Designing an antibody against MMP0286

How does an antibody grip a surface where charged loops lie beside hydrophobic side chains on strands? Charges need partners to replace the water they lose, while nonpolar groups need a close fit. This site on UPF0248 protein MMP0286, from Methanococcus maripaludis, poses both problems.

Target sequence: MLKELINKLLWHPDYNPEDYIINYLHRGAENDEKSVPLKNIVIEDSFLVFDETHIPFHRILEIVNTKTGEIIYKKR

Starting antibody Fv: VH: QLQLQESGPGLVKPSETLTLTCTVSGGSIADSLDIWVWIRQPPGKGLEWIGHIFAGGFAQYNPSLKSRVTVSVDTSKNQFSLKLNSVAATDTALYYCAREYYDDSGKTEMIWGQGTLVTVSS VL: QSALTQPASVSGSPGQSITISCTGTSSDPERFNSLSWYQQHPGKAPELMIYKVSERQSGVSDRFSGSKSGNTASLTISGLQAEDEADYYCSSYDDNEKQVFGGGTKLTVL

Predicted starting complex, target first:
Amino acid sequence: MLKELINKLLWHPDYNPEDYIINYLHRGAENDEKSVPLKNIVIEDSFLVFDETHIPFHRILEIVNTKTGEIIYKKR
Amino acid sequence: QLQLQESGPGLVKPSETLTLTCTVSGGSIADSLDIWVWIRQPPGKGLEWIGHIFAGGFAQYNPSLKSRVTVSVDTSKNQFSLKLNSVAATDTALYYCAREYYDDSGKTEMIWGQGTLVTVSS
Amino acid sequence: QSALTQPASVSGSPGQSITISCTGTSSDPERFNSLSWYQQHPGKAPELMIYKVSERQSGVSDRFSGSKSGNTASLTISGLQAEDEADYYCSSYDDNEKQVFGGGTKLTVL
């Protein structure tokens, strides 16, 4: 489900990865949250990977379109 | 109630491989919010984090041990394991397994096993 | 070095307040936002007391409080009691969420 959405944003021709950020849970960050541009990540199994950092999908809090402000995924 | 129990040899010879298993009861090891942890404590000394594994299978290790250590999970047996290669006397310690819970509200919980003493001796 | 430095020992008398310090060598303030405190009685597993600097774990007495200033965290125990005699460890997480423990502090109740 979430993996399919992220792969669509990364690879589907109707979407530009540069338009999206992923907000994720990071222990110690301000409000325990950090952001990463979607264009910087790779998917490995059930993890986001960037700069040797591995974020399990369950720590993804939201995915936001930075051009429109639309929240296209939000964890509840 | 969630409980953890370490099992494995109490005595290992130098240069051999130490394998320990942690059996989880009263809960599922596949719960995505849980992190499964190995920590050790040499006799009379402090706590040392060895490594951990996320429910999805990604493991991270203490840099000082990374070349010798592997942590793995077996969801069908509700267990996770520690393998430490090429042990020496300095690996003599009380070995704990633990479950760390950390949710998106920032709530943290930690449940420890009872610990198992491993002695490395000829 | 990502070590957390604690005093080897502290002592106090019943009814007093004591403070145990935990100082990082890193300039990364995010490490201290995840600072935790563990209590370990002899022969027992450690027990989480405080997480996120100042949040008490369920069932932990309000005599235990945590704080930080700069790169130093503090555990304060007020109304010191004999059962508070134990080893205390601070712990934090690095940028990749790998755990680090301090060296531990032995608290003696006189």
């Amino acid at each position: 489900m979430l993996k399919e959405l992220i792969n669509k944003l990364l690879w589907h021709p109707d979407y530009n990865p540069e338009d999206y950020i992923i907000n994720y849970l990071h222990r110690g960050a301000e409000n325990d949250e950090k952001s990463v541009p979607l264009k910087n990540i790779v998917i490995e199994d059930s993890f986001l990977v960037f700069d040797e950092t591995h974020i399990p999908f369950h720590r993804i809090l939201e995915i936001v379109n930075t051009k429109t402000g639309e929240i296209i995924y939000k964890k509840r | 109630q969630l409980q953890l129990q370490e099992s494995g040899p109490g005595l290992v010879k130098p240069s051999e491989t130490l394998t320990l298993t942690c059996t989880v009861s009263g809960g599922s090891i596949a719960d995505s919010l849980d992190i499964w942890v190995w920590i050790r404590q040499p006799p009379g000394k402090g706590l040392e984090w060895i490594g951990h594994i996320f429910a999805g299978g990604f493991a991270q290790y203490n840099p000082s041990l990374k070349s010798r250590v592997t942590v793995s999970v077996d969801t069908s047996k509700n267990q996770f394991s520690l393998k430490l290669n090429s042990v020496a006397a300095t690996d003599t310690a009380l070995y704990y397994c633990a479950r760390e819970y950390y949710d998106d509200s920032g709530k943290t919980e930690m449940i420890w096993g009872q610990g198992t003493l491993v002695t490395v001796s000829s | 070095q990502s070590a957390l430095t604690q005093p080897a020992s502290v002592s106090g008398s019943p009814g007093q307040s004591i403070t145990i310090s935990c100082t990082g060598t890193s300039s990364d303030p995010e490490r201290f936002n995840s600072l935790s405190w563990y209590q370990q009685h002899p022969g027992k597993a450690p027990e989480l007391m405080i997480y996120k600097v100042s949040e008490r774990q369920s069932g932990v007495s309000d005599r235990f409080s945590g704080s930080k200033s700069g790169n130093t965290a503090s555990l304060t125990i007020s109304g010191l009691q004999a059962e508070d005699e134990a080893d205390y460890y601070c712990s934090s997480y690095d940028d990749n969420e790998k755990q680090v423990f301090g060296g531990g502090t032995k608290l003696t109740v006189l």

All structures and outcomes here are computed, reflecting how a structure predictor rates each interface, and none is measured. H: and L: mark the antibody's heavy and light chains, each numbered sequentially, and target residues have no prefix. Each trial modifies the current lead, initially the starting design, and is compared with it.

In CDR-L3, L:Asn96 only grazes Thr53. What does L:N96L do? Predicted binding is improved, and this becomes the current lead. Leucine rests against Glu52, and L:Glu30 gains a hydrogen bond to His26. The nonpolar stem of Glu52 probably offers leucine a suitable surface.

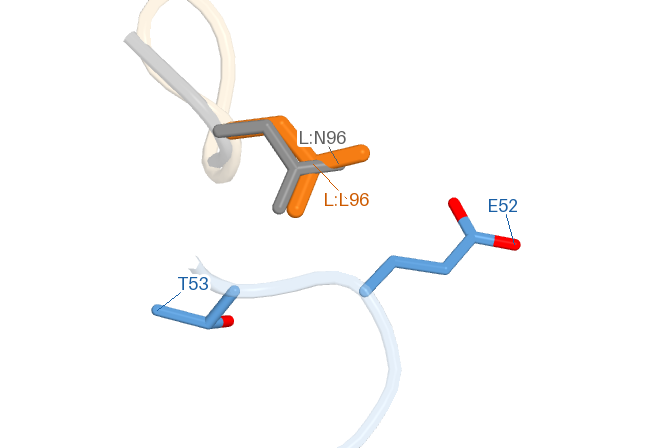
L:N96L near Glu52 and Thr53, with the old side chain gray, the new one orange and target residues blue. Only one of the repeated predictions is pictured each time, with dashes for its possible hydrogen bonds; only those that persist from model to model count as bonds in the text.

In CDR-L1, L:Glu30 hydrogen-bonds to His26, touches Gly28 and forms a salt bridge with Lys34. How does L:E30Y fare? It ranks about the same and is not kept. Tyrosine contacts Ala29 and hydrogen-bonds to the target's Glu30, while L:Leu96 leaves Glu52. Gains and losses may cancel.

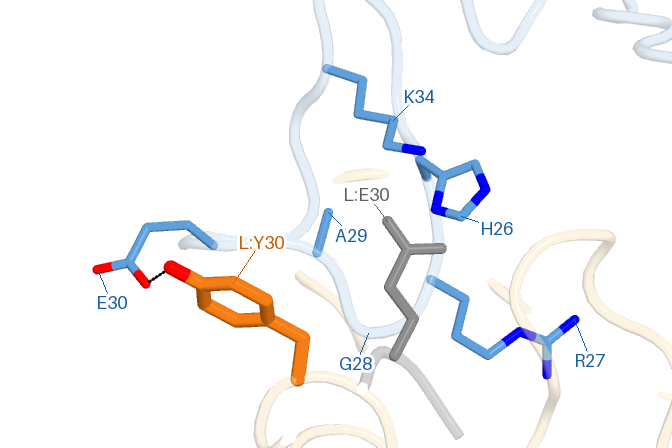
L:E30Y beside the target's His26 to Glu30 stretch and Lys34.

H:Phe58 in CDR-H2 lies against Phe47 and His54. What follows from H:F58T? Predicted binding is greatly reduced, so phenylalanine stays. The variant cannot be placed reliably on the target, leaving its contacts uncertain. A small polar side chain presumably cannot replace a broad ring against these aromatic partners.

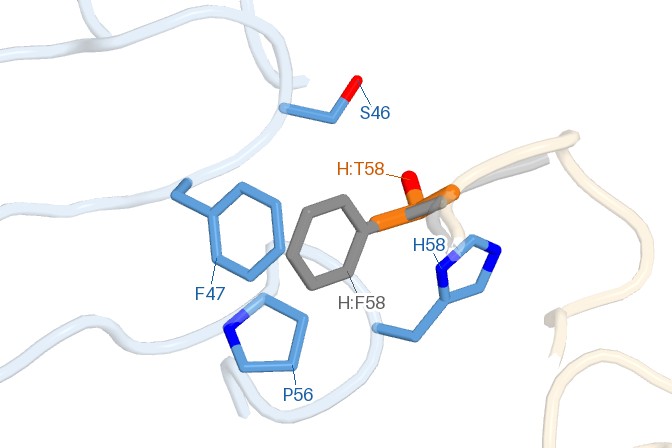
H:F58T near Phe47, Pro56 and His58, with the old binder superimposed on the new pose.

Nearby, H:Gly56 makes only slight contact with Ser46 and Phe47. What is the effect of H:G56S? The variant ranks worse and is dropped. Serine meets Phe47, but H:Phe54 trades that ring for His58 and Arg59, and H:Leu33 loses contact with His58. Even a small side chain may disturb how this loop sits.

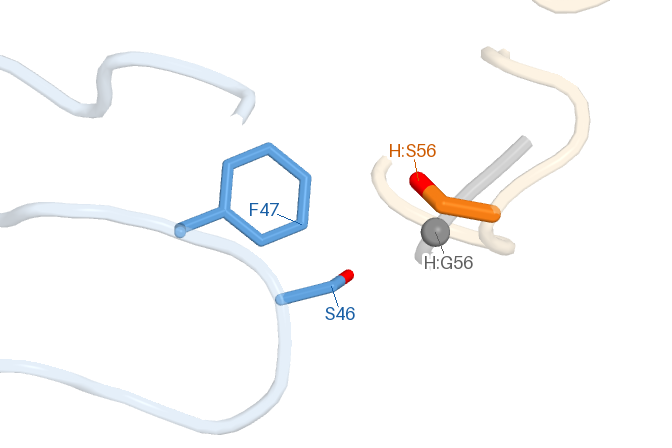
H:G56S beside Ser46 and Phe47.

H:Leu33 in CDR-H1 touches His58, and H:Phe54 in CDR-H2 touches Phe47 and Pro56. What comes of H:L33E+H:F54Y? Predicted binding is essentially unchanged, and the pair is set aside. Both positions keep their partners, and glutamate adds a salt bridge to Lys75. L:Glu30, however, loses His26, Gly28 and Lys34, possibly offsetting that gain.

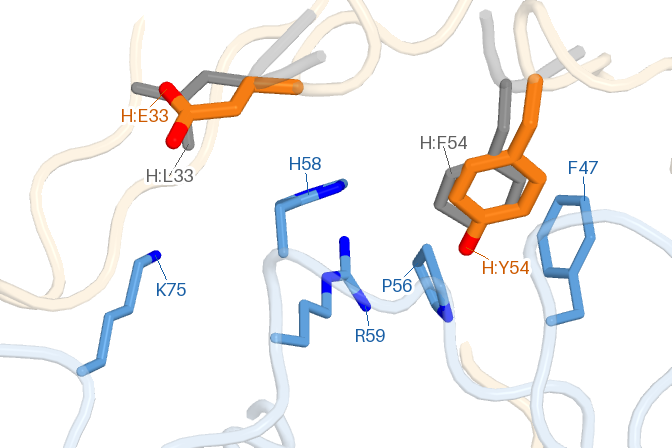
H:L33E+H:F54Y with Phe47, Pro56, His58, Arg59 and Lys75.

H:Ser32 in CDR-H1 rests on His58 and hydrogen-bonds to it through the backbone. Does H:S32E matter? It ranks better and joins the current lead. Glutamate makes the same contacts, so they do not explain the gain. Longer-range attraction to the site's basic residues is one possibility.

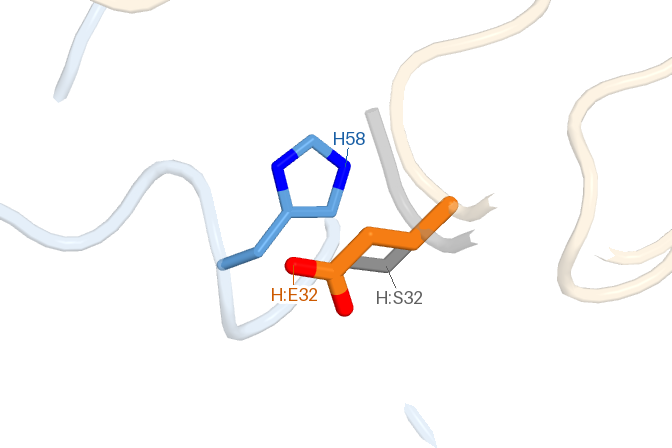
H:S32E next to His58.

H:Gly56 skims Ser46 and Phe47, while H:Asp103 in CDR-H3 just reaches Leu25. How does H:G56I+H:D103Y compare? Predicted binding is reduced, and neither is retained. Isoleucine contacts Phe47 and Pro56, tyrosine still hardly meets Leu25, and H:Tyr102 loses its hydrogen bond to Asp32. The earlier serine result suggests a need for glycine at H:56, though this pair cannot assign blame.

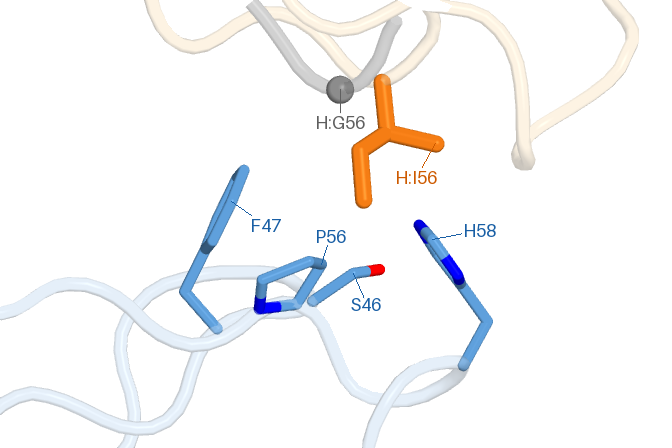
H:G56I among Ser46, Phe47, Pro56 and His58.

In CDR-H3, H:Glu100 forms a salt bridge with Arg27, while H:Tyr102 lies across Leu25, Arg27 and Arg59 and hydrogen-bonds to Asp32. What happens with H:E100Y+H:Y102T? The design ranks far worse and is discarded. The new tyrosine touches Arg27 without balancing its charge, threonine keeps only Leu25, and L:Asn33 loses Gly28. Removing the charge, the broad ring at H:102, or both could be responsible.

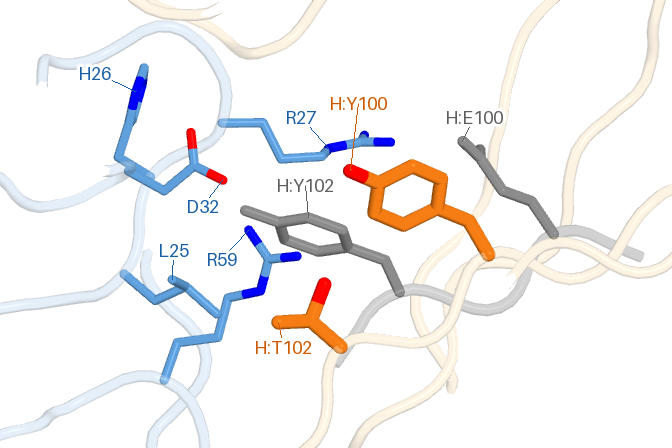
H:E100Y+H:Y102T with Leu25, His26, Arg27, Asp32 and Arg59.

H:Y102F removes just the hydroxyl from the tyrosine that hydrogen-bonds to Asp32. What is the result? Predicted binding is about the same, and tyrosine stays. Phenylalanine gives up that bond but still covers Leu25, Arg27 and Arg59. The ring seems to matter more than its hydroxyl, although a new salt bridge from H:Asp104 to Arg76 may compensate.

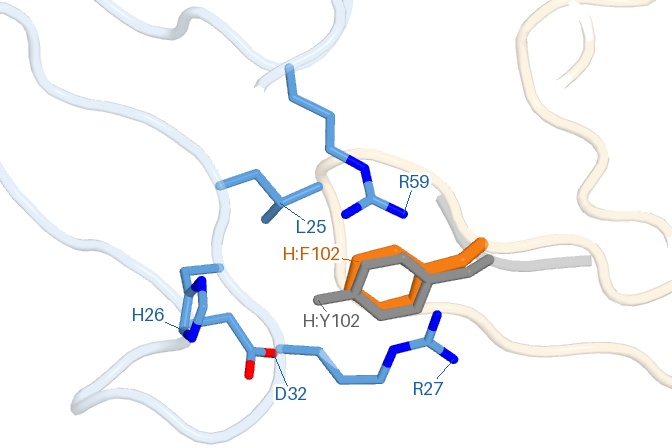
H:Y102F among Leu25, His26, Arg27, Asp32 and Arg59.

In the current lead, H:Leu33 only brushes His58. What does H:L33E do alone? Predicted binding is slightly improved, and the substitution is carried forward. Glutamate sits more fully against His58, so a polar side chain may be a little better suited here.

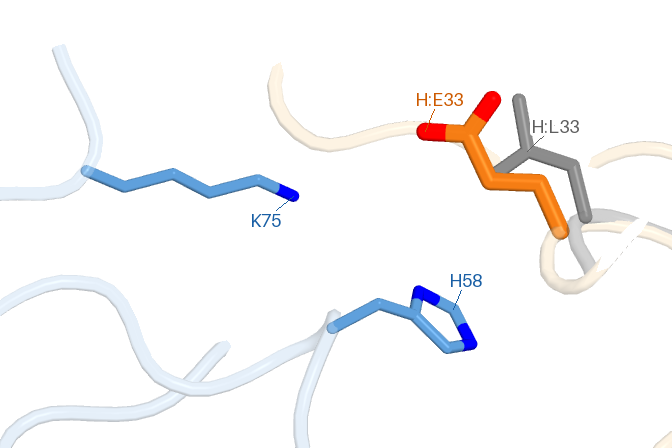
H:L33E with His58 and Lys75.

H:Phe54 contacts Phe47, and L:Asp95 in CDR-L3 hydrogen-bonds to His26 through its backbone. Where does H:F54Y+L:D95S rank? It comes out roughly level with the current lead, which stands. Tyrosine keeps Phe47 and adds Pro56, and serine preserves the backbone bond. Both appear to do much the same work as their predecessors.

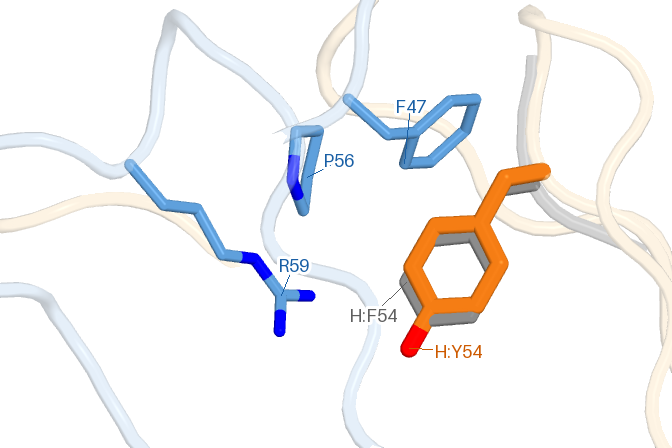
H:F54Y beside Phe47, Pro56 and Arg59.

What if L:D95S is made by itself, at that same backbone contact with His26? Predicted binding is again essentially unchanged, and aspartate remains. The hydrogen bond survives, plausibly because a main-chain interaction does not require an acidic side chain.

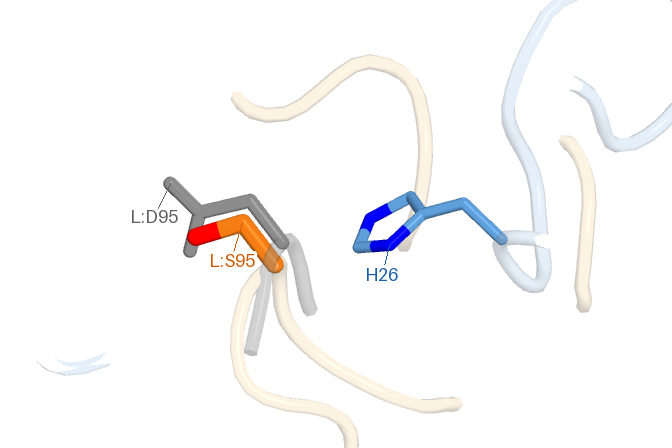
L:D95S next to His26.

L:Tyr93 in CDR-L3 lies against Arg27. How does the interface respond to L:Y93E? The variant ranks worse and is rejected. Glutamate forms a salt bridge with Arg27, but L:Glu97 loses its packing there and its bond to the arginine's backbone, and H:Tyr102 leaves Arg59. With acids already around Arg27, a supporting ring is probably worth more than another charge.

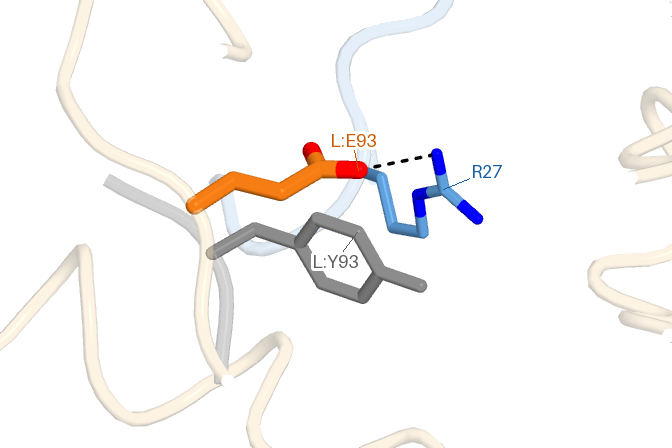
L:Y93E beside Arg27.

H:Phe54 rests on Phe47, and H:Glu100 pairs with Arg27. What does H:F54Y+H:E100D bring? Predicted binding is improved, and both enter the current lead. Each keeps its partner, while H:Thr108 gains a hydrogen bond to Arg27 and H:Tyr102 reaches His26 and the Arg27 backbone. Some light-chain contacts are lost. The shorter acid may draw CDR-H3 closer, but neither substitution is tested alone, so the credit belongs to the pair.

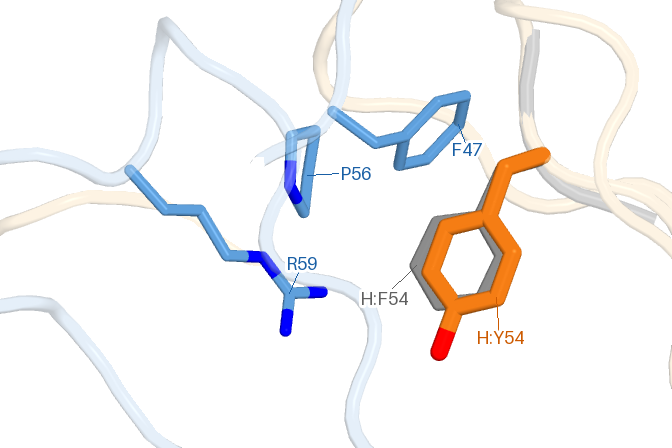
H:F54Y with Phe47, Pro56 and Arg59.

H:Asp104 in CDR-H3 makes a salt bridge with Lys75. What follows from H:D104P? It ranks worse, so aspartate is kept. Proline touches Lys75 but cannot pair with its charge, and the bonds from H:Thr108 to Arg27 and L:Asp95 to His26 disappear. Lost charge and a constrained backbone may both contribute.

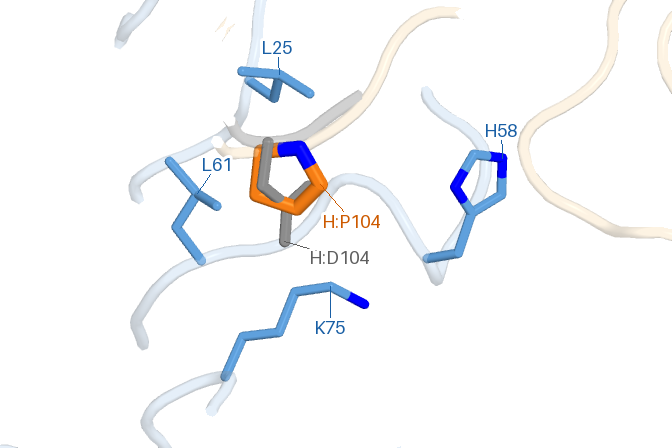
H:D104P near Leu25, His58, Leu61 and Lys75.

H:Phe58 meets Phe47 and His54, while H:Gly106 in CDR-H3 scarcely reaches Asp32. How does H:F58Q+H:G106Y fare? Predicted binding is sharply reduced, and both are dropped. Glutamine keeps Phe47 but loses His54. Tyrosine contacts Leu25 and Asp32 and hydrogen-bonds to the target's Glu33, while H:Asp104 loses Lys75. Removal of the H:58 ring is a likely cause, given the threonine result, but the added tyrosine may also hurt.

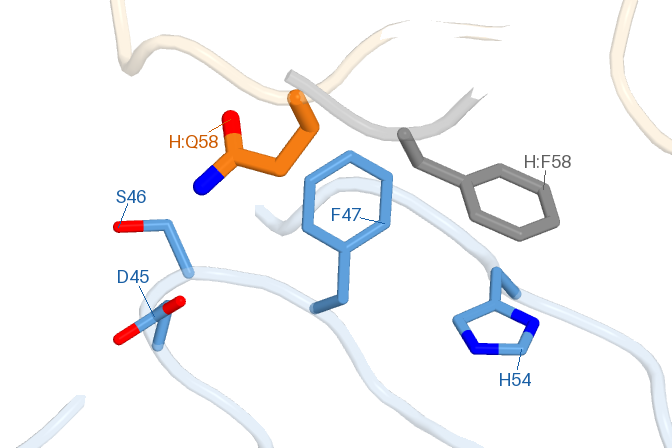
H:F58Q with Asp45, Ser46, Phe47 and His54.

H:Asp103 has only glancing contact with Leu25. Does H:D103V change anything? The ranking is about the same, and the current lead holds. Valine engages Leu25 no more than aspartate or the earlier tyrosine does, suggesting that this position is peripheral.

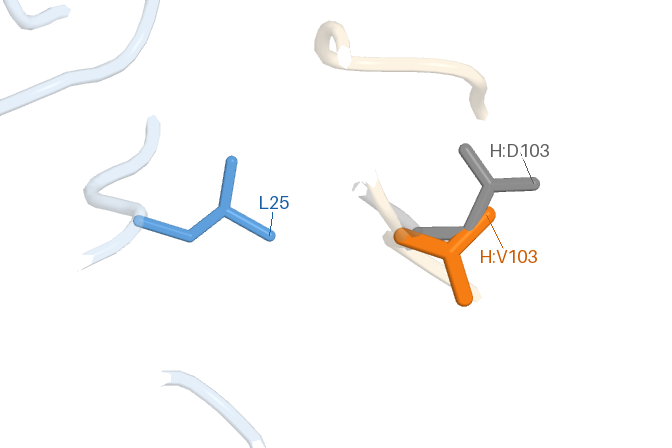
H:D103V near Leu25.

H:Gly57 in CDR-H2 sits at the fringe of Phe47. What does H:G57L do? Predicted binding is reduced, and glycine stays. Leucine settles against Phe47, yet H:Thr108 and L:Asp95 lose their hydrogen bonds to Arg27 and His26, respectively. Added bulk may shift the antibody at the expense of contacts elsewhere.

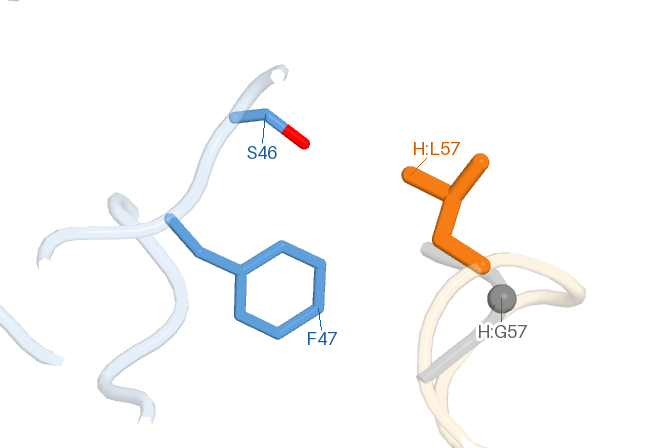
H:G57L beside Ser46 and Phe47.

The best design overall carries H:S32E+H:L33E+H:F54Y+H:E100D+L:N96L. It ranks far better than the start, and its interface is predicted with confidence.

Final sequence: VH: QLQLQESGPGLVKPSETLTLTCTVSGGSIADEEDIWVWIRQPPGKGLEWIGHIYAGGFAQYNPSLKSRVTVSVDTSKNQFSLKLNSVAATDTALYYCARDYYDDSGKTEMIWGQGTLVTVSS VL: QSALTQPASVSGSPGQSITISCTGTSSDPERFNSLSWYQQHPGKAPELMIYKVSERQSGVSDRFSGSKSGNTASLTISGLQAEDEADYYCSSYDDLEKQVFGGGTKLTVL

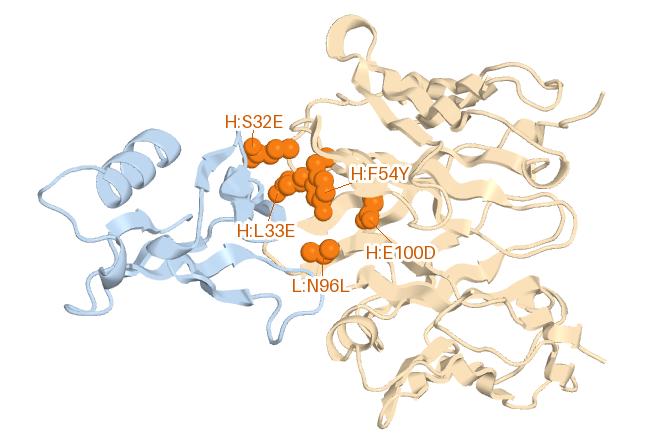
The whole final complex, with the target pale blue, the binder pale orange and side chains that differ from the start as orange spheres.

The predictions favor a binder that surrounds Arg27 with both acids and rings. H:Asp100 and L:Glu97 supply the charge, the latter also pairing with Arg59, while L:Tyr93 and either tyrosine or phenylalanine at H:102 supply broad surfaces. Against Phe47 they favor phenylalanine at H:58, which also reaches His54, with an aromatic residue at H:54 and glycines at H:56 and H:57.

Around this core, the predictions prefer glutamate at H:32 and, slightly, at H:33 near His58, aspartate at H:104 opposite Lys75, and leucine at L:96 beside Glu52. L:30, L:95 and H:103 tolerate the single substitutions tried. The changes to avoid are trading central rings for polar or charged side chains, filling the CDR-H2 glycine positions, and putting proline at H:104, even where the new residue makes an appealing contact of its own.